# Designing a nanobody against a fructose-family PTS IIA component

The nanobody covered a surface of the target where helices met loops. The helices offered leucine and methionine side chains, the loops added a glycine-rich stretch and more hydrophobic groups, and several charged residues lay among them. The target was a Fru-family IIA component of the phosphotransferase system (PTS) from Bacillota.

Target sequence: MEISNLINKNLINLEMNVDSREEAIKVLAEMMFNDGKLKSQDDYIVDVLEREKEGTTGFGMGFAIPHGKSDAVKETCFAAGRSAKGIEWNSLDGEPVNFVILIAVPKEEAGTTHLKILSQIASNLMEDDFRDNLLQAQLEEEVINILSREMEE

Starting nanobody: QVQLVESGGGLVQAGDSLRLSCAASGLTFRNYILGWFRQAPGREREFVASINLFGKTRYGTDSVKGRFAISRDNAKNTMYLQMNSLKPEDTAVYYCAAIRFPFGTDEYDYWGQGTQVTVSS

A model of the two together, with the target as the first chain:
């Protein structure tokens, strides 16, 4: 599976201006809906917020990877948002979030595809250069390239 | 094949200390939230302690807090449980466990076989 096929410039917002975790999820989900990736924006958001109740998706060091398996998703995709204003996410390190990667997977594809994507992204978040490059990216194409180059075989 | 192997259990007297170890093969602890659980005969398995990727710890009950200390050594791919001031009620099989962020559940994916701790009065 090619990560570069799961995100495009319409799914990246490098100057996201939100006051909360819920607002960040809503902004990114709207981007997915406008790009034709969701059947229902509201149903998808509900599924993501239900997942948040199971435990934080805030990794730490400024990053969160909210996600939700949903019947409202047409096809697997990512949306990425960067916010200079820190967003409270109850992260593992107790710090606010500046970069959010929202992950959408159709419920019927939730098995191996979902686990592989989440594992790849979580593993990459352990690497300093991966995090720093995302936080410092100037162009949407840079974000796409960063997410694509760390794909595991 | 992932394997978690506990060691350090045994028979001790009340008031003694023990240090349990959990070594892993087939996975790298650095990316995992790690935990210790215990199960006494006829009882449900109960949470003892956990430590996340950033070293933040959580303990199950007040009777464990202050007596037990969880730690991790990612370089040795090993987790520890230091148990002080042991009481007969601590008698149980102790299990190590690991779960990968961000799967968002309290259910751990990998479990060890367990090591017996017996505390006599």

Residues are numbered sequentially along each chain, not by an antibody scheme, and CDR1 to CDR3 are the nanobody's binding loops. All structures and outcomes were computed rather than measured, reflecting a model's assessment of the interface. Each variant was made from, and compared with, the best design so far, called the baseline.

Variant 1. The mutation was arginine 100 to serine in CDR3, where the arginine had only grazed the target's Ser119 and Ser123. The variant was predicted to bind about as well as the baseline and was not kept. Ser100 made no steady contact, while the binder's Arg30 gained a hydrogen bond to the backbone of target Met126. Arg100 had apparently contributed little.

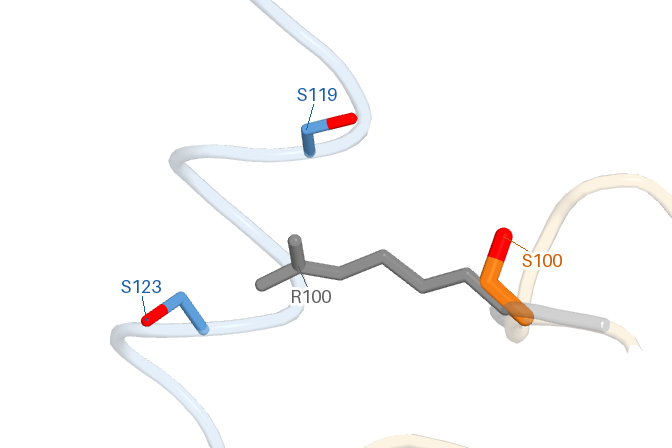
Arginine 100 to serine is shown near target Ser119 and Ser123, with the old side chain gray, the new one orange and target residues blue. Only one of the repeated predictions is pictured each time, with dashes for its possible hydrogen bonds; the discussion ignores those that don't recur across predictions.

Variant 2. This combined arginine 30 to lysine, phenylalanine 54 to leucine and arginine 100 to serine. Arg30 had rested on target Met126 and formed a salt bridge with Glu127, while Phe54 had covered the target's Phe59, Gly60, Met61, Leu92 and Asp93. The combination was predicted to bind worse. The model could not place it reliably. Since the serine alone had been neutral, suspicion fell on the other two mutations.

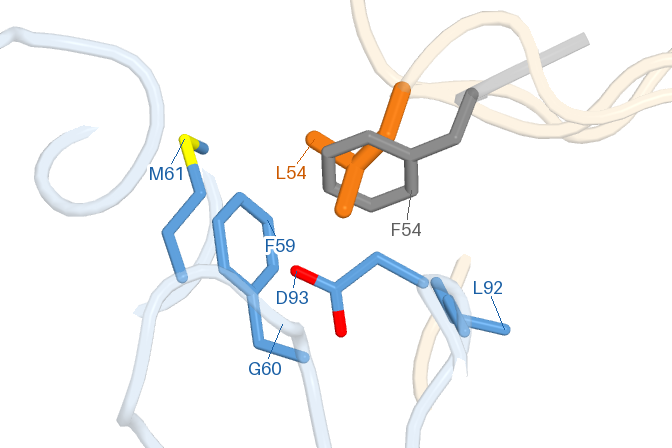
Phenylalanine 54 to leucine is shown with target Phe59, Gly60, Met61, Leu92 and Asp93.

Variant 3. CDR3 received phenylalanine 101 to tyrosine and threonine 105 to arginine. Phe101 had nestled among the target's Thr57, Gly58, Phe59, Ile65 and Leu92, whereas Thr105 had just brushed target Glu54. A weaker binder was expected. No dependable pose emerged, so the cost of a hydroxyl in a largely hydrophobic site could not be separated from that of the added charge.

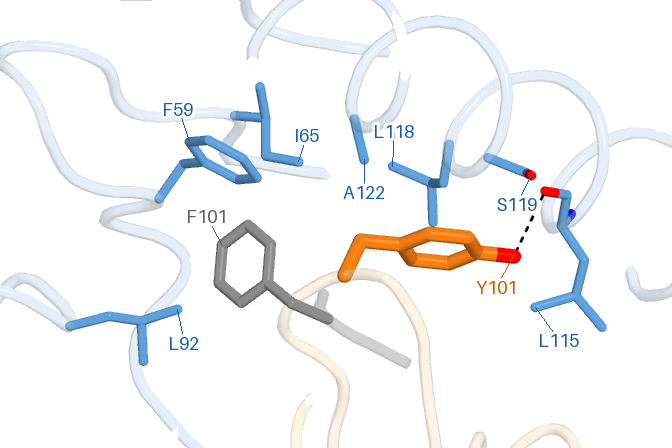
Phenylalanine 101 to tyrosine appears among target residues including Phe59, Ile65, Leu92 and Leu118.

Variant 4. The single mutation phenylalanine 101 to lysine replaced the same ring beside target Phe59, Ile65 and Leu92. This variant was predicted to bind far worse. Its placement was uncertain, but a charged amine would probably pay heavily for leaving water to sit among those nonpolar groups.

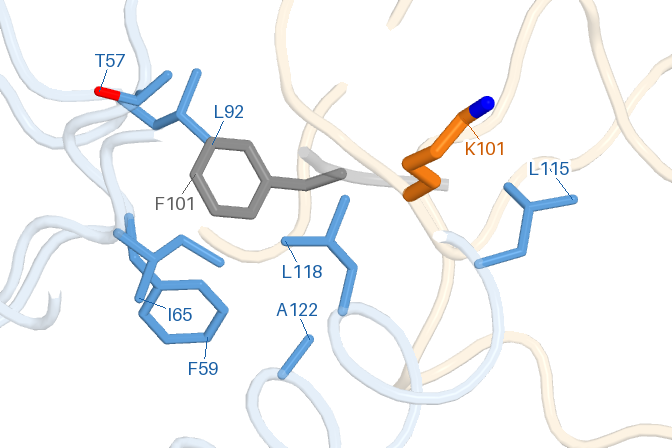
Phenylalanine 101 to lysine appears among target residues including Thr57, Phe59, Ile65 and Leu92.

Variant 5. Threonine 105 to glutamine altered the CDR3 residue that lightly touched target Glu54. The variant was predicted to bind better and became the baseline. Gln105 only skimmed target Gly55, so the contacts did not explain the gain.

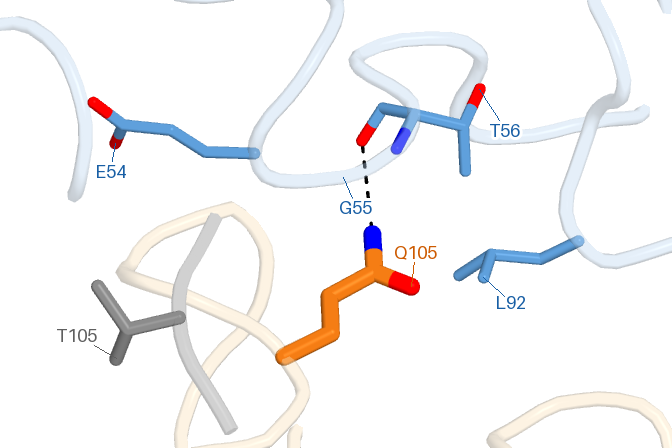
Threonine 105 to glutamine is drawn with target Glu54, Gly55, Thr56 and Leu92.

Variant 6. Phenylalanine 54 to tyrosine was paired with phenylalanine 103 to arginine. Phe54 had lain across the target loops bearing Phe59 and Leu92, and Phe103 against the target's helical Leu115 and Leu118. The result was expected to be a much weaker binder. There was no trustworthy pose, although trading a hydrophobic contact for a charge may have been costly in this version of CDR3.

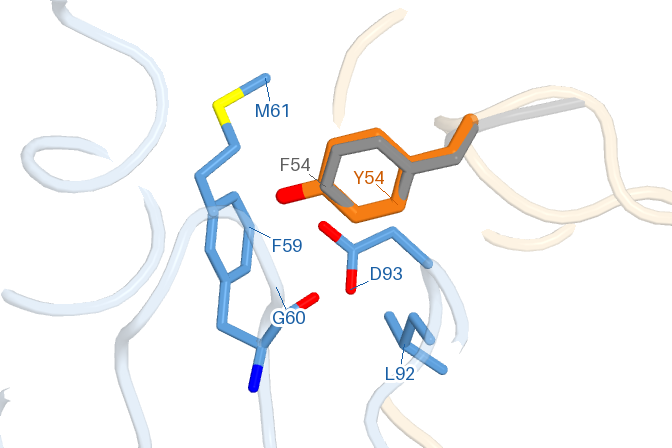
Phenylalanine 54 to tyrosine is overlaid on the earlier design's pose, beside target Phe59, Gly60, Met61, Leu92 and Asp93.

Variant 7. Phenylalanine 54 to tyrosine was then made alone, at the same CDR2 contact with the target loops. Predicted binding was essentially unchanged, and the baseline stayed. Tyr54 kept most of the packing and hydrogen-bonded to the backbone of target Phe59, but the binder's Arg30 lost its packing against target Met126. This implicated Arg103, alone or together with the tyrosine, in the previous decline.

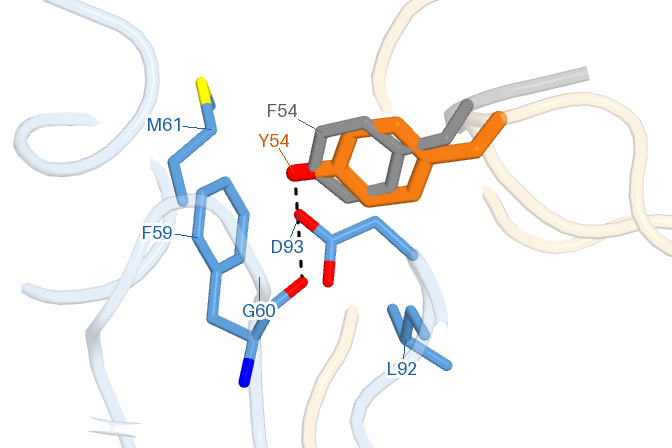
Phenylalanine 54 to tyrosine is shown against target Phe59, Gly60, Met61, Leu92 and Asp93.

Variant 8. The mutations were leucine 53 to phenylalanine, phenylalanine 101 to asparagine and phenylalanine 103 to isoleucine. On the target, the old residues had touched Met126, the patch around Ile65, and Leu115 and Leu118, respectively. The variant was predicted to bind worse. It found no convincing pose. A polar asparagine at 101 was a plausible cause, though no mutation was isolated.

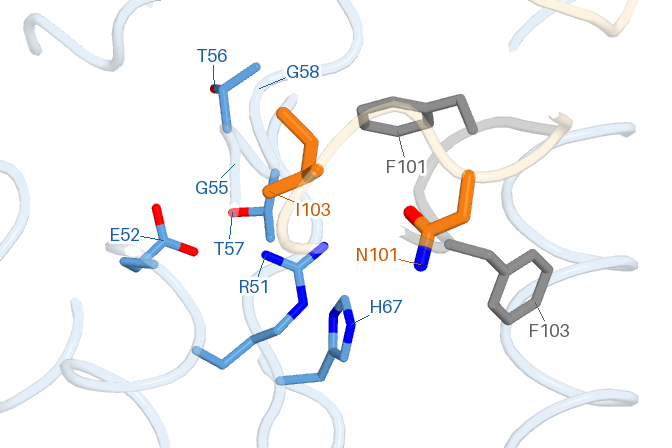
Phenylalanine 103 to isoleucine and phenylalanine 101 to asparagine are overlaid on the earlier design's pose, near target residues including Arg51, Thr57 and His67.

Variant 9. Arginine 100 to leucine accompanied phenylalanine 103 to arginine. In the baseline, Arg100 had leaned on target Ser119, and Phe103 on target Leu115 and Leu118. Predicted to bind far better, this variant became the baseline. The pose shifted: Leu100 met target Leu118 and Ser119, while Arg103 formed a salt bridge with target Glu54 despite the nearby positive charge of target Arg51. The binder's Asn31 gained contacts with target Phe59, Ala122 and Met126, while its Phe54, Lys56 and Phe101 gave up some packing. Leucine may have taken over the hydrophobic role on the helix, which would explain why Arg103 fared so differently in variant 6.

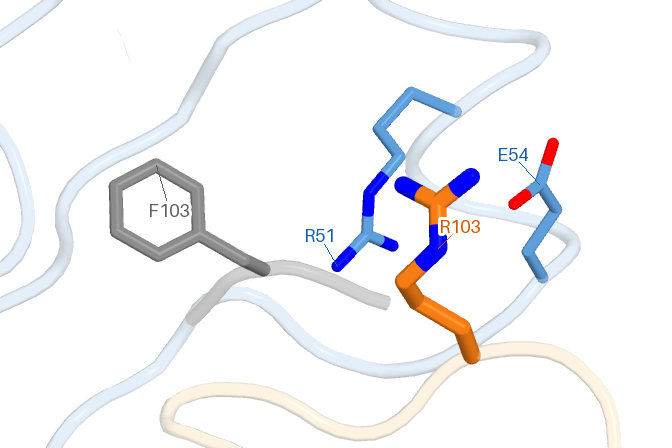
Phenylalanine 103 to arginine is shown near target Arg51 and Glu54, with the old binder laid onto the new pose.

Variant 10. Leucine 100 to tyrosine came with phenylalanine 101 to leucine. Leu100 had touched target Leu118 and Ser119, and Phe101 target Thr57, Phe59, Ile65 and His67. The pair was predicted to bind far worse. Tyr100 lay against target Leu118 and Ala122, and Leu101 retained only Thr57 and Ile65. In CDR1, Asn31 lost packing and Tyr32 lost a hydrogen bond to target Ser119. The bulky tyrosine may have displaced that loop, though this pair alone could not establish it.

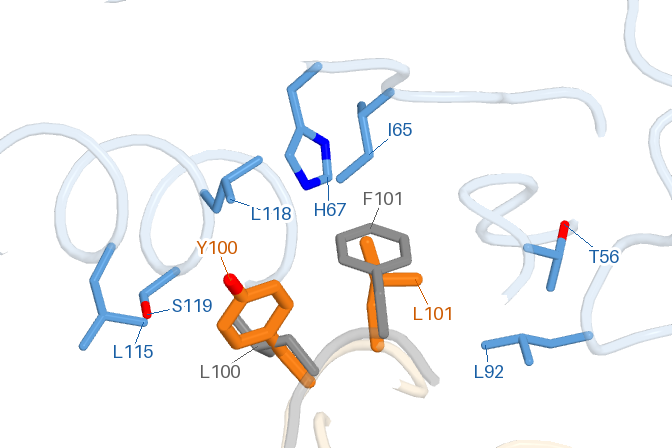
Leucine 100 to tyrosine and phenylalanine 101 to leucine appear with target residues including Ile65, His67, Leu118 and Ser119.

Variant 11. This joined threonine 28 to aspartate, asparagine 31 to isoleucine and phenylalanine 54 to tyrosine. Thr28 had lacked a steady contact, Asn31 had touched target Phe59, Ala122 and Met126, and Phe54 had covered target Gly60, Met61, Leu92 and Asp93. A stronger binder was expected, and all three mutations were carried forward. Asp28 hydrogen-bonded to target Ser123, Ile31 settled against target Ser119, Ala122 and Met126, and Tyr54 added a hydrogen bond to the backbone of target Phe59. Together these seemingly outweighed the binder's loss of the Tyr32 bond to target Ser119 and the Leu53 contact with target Met126.

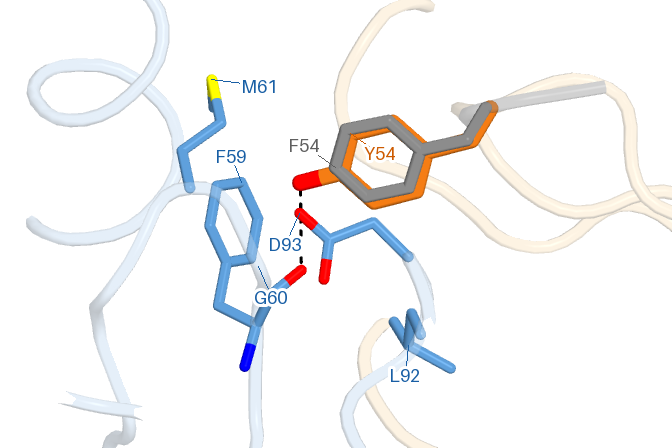
Phenylalanine 54 to tyrosine is drawn beside target Phe59, Gly60, Met61, Leu92 and Asp93.

Variant 12. The mutations were phenylalanine 101 to aspartate and tyrosine 110 to methionine. Phe101 had sat against target Thr57, Phe59, Ile65 and His67, and Tyr110 against target Leu115. The variant was predicted to bind worse. Asp101 formed a salt bridge with target Arg51 and a hydrogen bond with His67, but Met110 made no steady contact, and the binder's Leu53 and Pro102 lost packing. The new polar bonds probably could not repay the lost nonpolar contact.

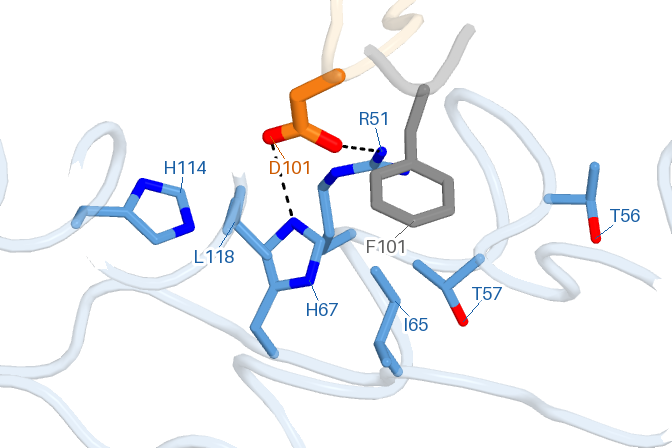
Phenylalanine 101 to aspartate is shown among target residues including Arg51, Ile65, His67 and Leu118.

Variant 13. Arginine 30 to leucine was combined with asparagine 52 to methionine and lysine 56 to glycine. Arg30 had engaged target Met126 and Glu127, and Asn52 had hydrogen-bonded to the backbone of target Leu92, which Lys56 scarcely reached. This was expected to be a far weaker binder. Leu30 kept the Met126 contact without the salt bridge, Met52 merely grazed Leu92, and Gly56 had no steady partner. The binder's Asp28, Ile33 and Tyr54 also lost contacts. Removing polar anchors from two loops was a likely cause.

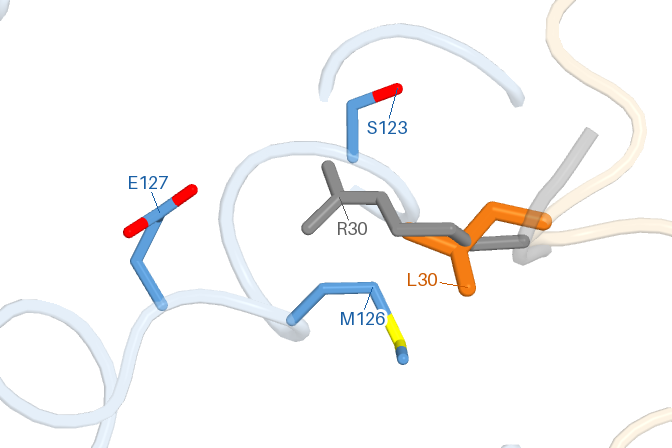
Arginine 30 to leucine appears beside target Ser123, Met126 and Glu127.

Variant 14. Asparagine 52 to lysine changed only the CDR2 residue bonded to the backbone of target Leu92. The nanobody was predicted to bind far worse. Lys52 made just a glancing contact, and the binder's Ile33 also came away from Leu92. The short amide apparently supplied a hydrogen-bond geometry that a long, flexible side chain could not.

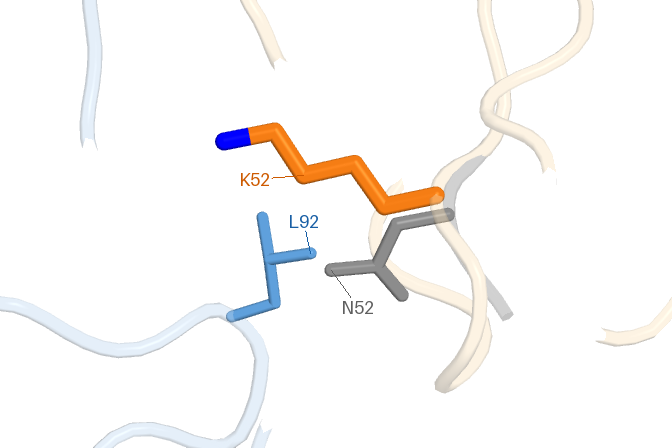
Asparagine 52 to lysine is shown next to target Leu92.

Variant 15. Leucine 100 to valine shortened the side chain resting on target Leu118 and Ser119. Predicted binding stayed about level, and leucine was retained. Val100 only brushed target Leu92 and Ala122, suggesting that close packing on the helix here was dispensable in this baseline.

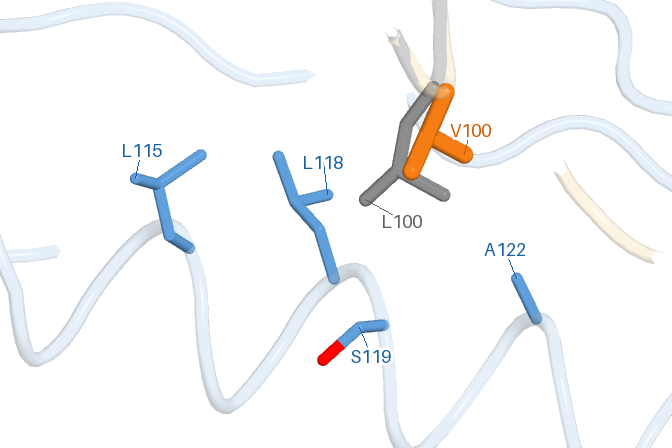
Leucine 100 to valine is drawn with target Leu115, Leu118, Ser119 and Ala122.

Variant 16. This carried tyrosine 54 to isoleucine, lysine 56 to glutamine and arginine 103 to glycine. Tyr54 had spanned the target loops and bonded to Phe59, Lys56 had skimmed target Leu92, and Arg103 had by now lain against target Arg51. A much weaker binder was expected. Ile54 kept only target Leu92 and Asp93, while Gln56 and Gly103 made marginal contacts. The binder's Asn52 lost its hydrogen bond, Ile33 lost its packing and Phe101 shifted. Removing the ring may have unsettled CDR2, although glycine could also have loosened CDR3.

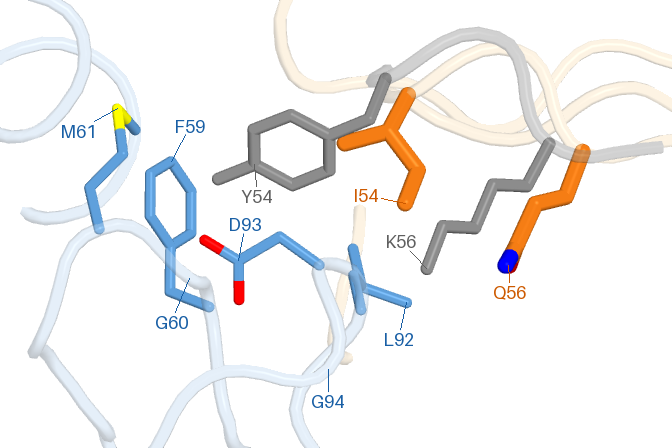
Tyrosine 54 to isoleucine and lysine 56 to glutamine appear with target residues including Phe59, Met61, Leu92 and Asp93.

Variant 17. Tyrosine 54 to aspartate replaced the residue that bonded to target Phe59 and covered Gly60, Met61, Leu92 and Asp93. The variant was predicted to bind far worse. Asp54 hardly reached target Leu92, the binder's Asn52 lost its hydrogen bond, and the charge of its Arg103 came close to target Arg51. A small carboxylate probably could not replace the ring's broad surface, and target Asp93 may have repelled it.

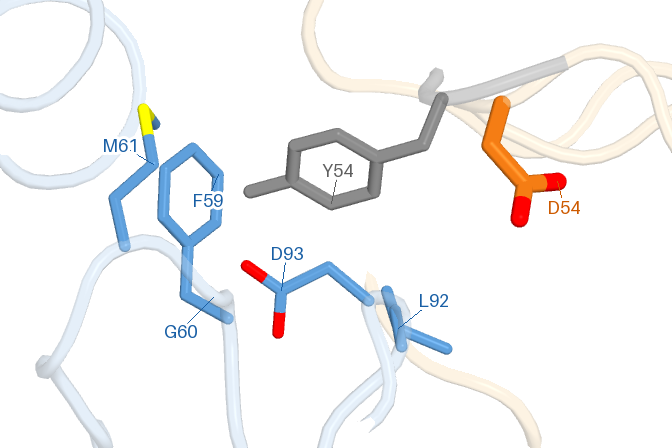
Tyrosine 54 to aspartate is shown with target Phe59, Gly60, Met61, Leu92 and Asp93.

Variant 18. Phenylalanine 101 to leucine was made alone, where the ring had touched target Thr57, Phe59, Ile65 and His67. The variant was predicted to bind about equally well, and the baseline stood. Leu101 kept Thr57 and Ile65, while the binder's Leu100 gained contact with target Ala122. Hydrophobic character thus seemed sufficient, which pointed toward Tyr100 as the problem in variant 10, although the baselines differed.

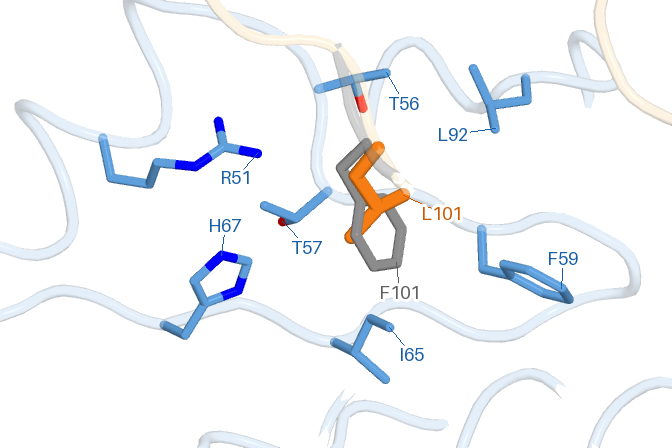
Phenylalanine 101 to leucine appears among target residues including Thr57, Phe59, Ile65 and His67.

The best design overall was variant 11, which had a confidently modelled interface and was predicted to bind far better than the start. It carried threonine 28 to aspartate, asparagine 31 to isoleucine, phenylalanine 54 to tyrosine, arginine 100 to leucine, phenylalanine 103 to arginine and threonine 105 to glutamine.

Final nanobody: QVQLVESGGGLVQAGDSLRLSCAASGLDFRIYILGWFRQAPGREREFVASINLYGKTRYGTDSVKGRFAISRDNAKNTMYLQMNSLKPEDTAVYYCAAILFPRGQDEYDYWGQGTQVTVSS

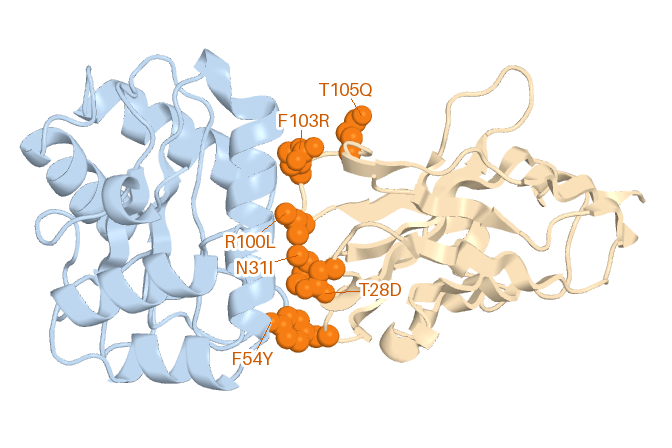
The whole final complex is shown with the target pale blue, the binder pale orange and the side chains that differ from the start as orange spheres.

Against this target's loops, the predictions favored three binder anchors: asparagine at 52 to bond with the backbone of target Leu92, an aromatic ring at 54 to span target Gly60, Met61, Leu92 and Asp93, and a hydrophobic phenylalanine or leucine at 101 beside target Ile65. Elsewhere in CDR3, they favored a modest aliphatic residue at 100 together with arginine at 103, and glutamine at 105 for reasons the contacts left unclear. In CDR1, the preferred design retained Arg30 opposite target Glu127 and set Asp28 and Ile31 against the target helix, though those two were tested only as a group with Tyr54.

The predictions argued against a charge at 101, a long side chain at 52 and loss of the ring at 54. More tentatively, they disfavored a bulky aromatic at 100, and arginine at 103 while 100 was still arginine. New polar bonds were favored when hydrophobic packing was preserved alongside them.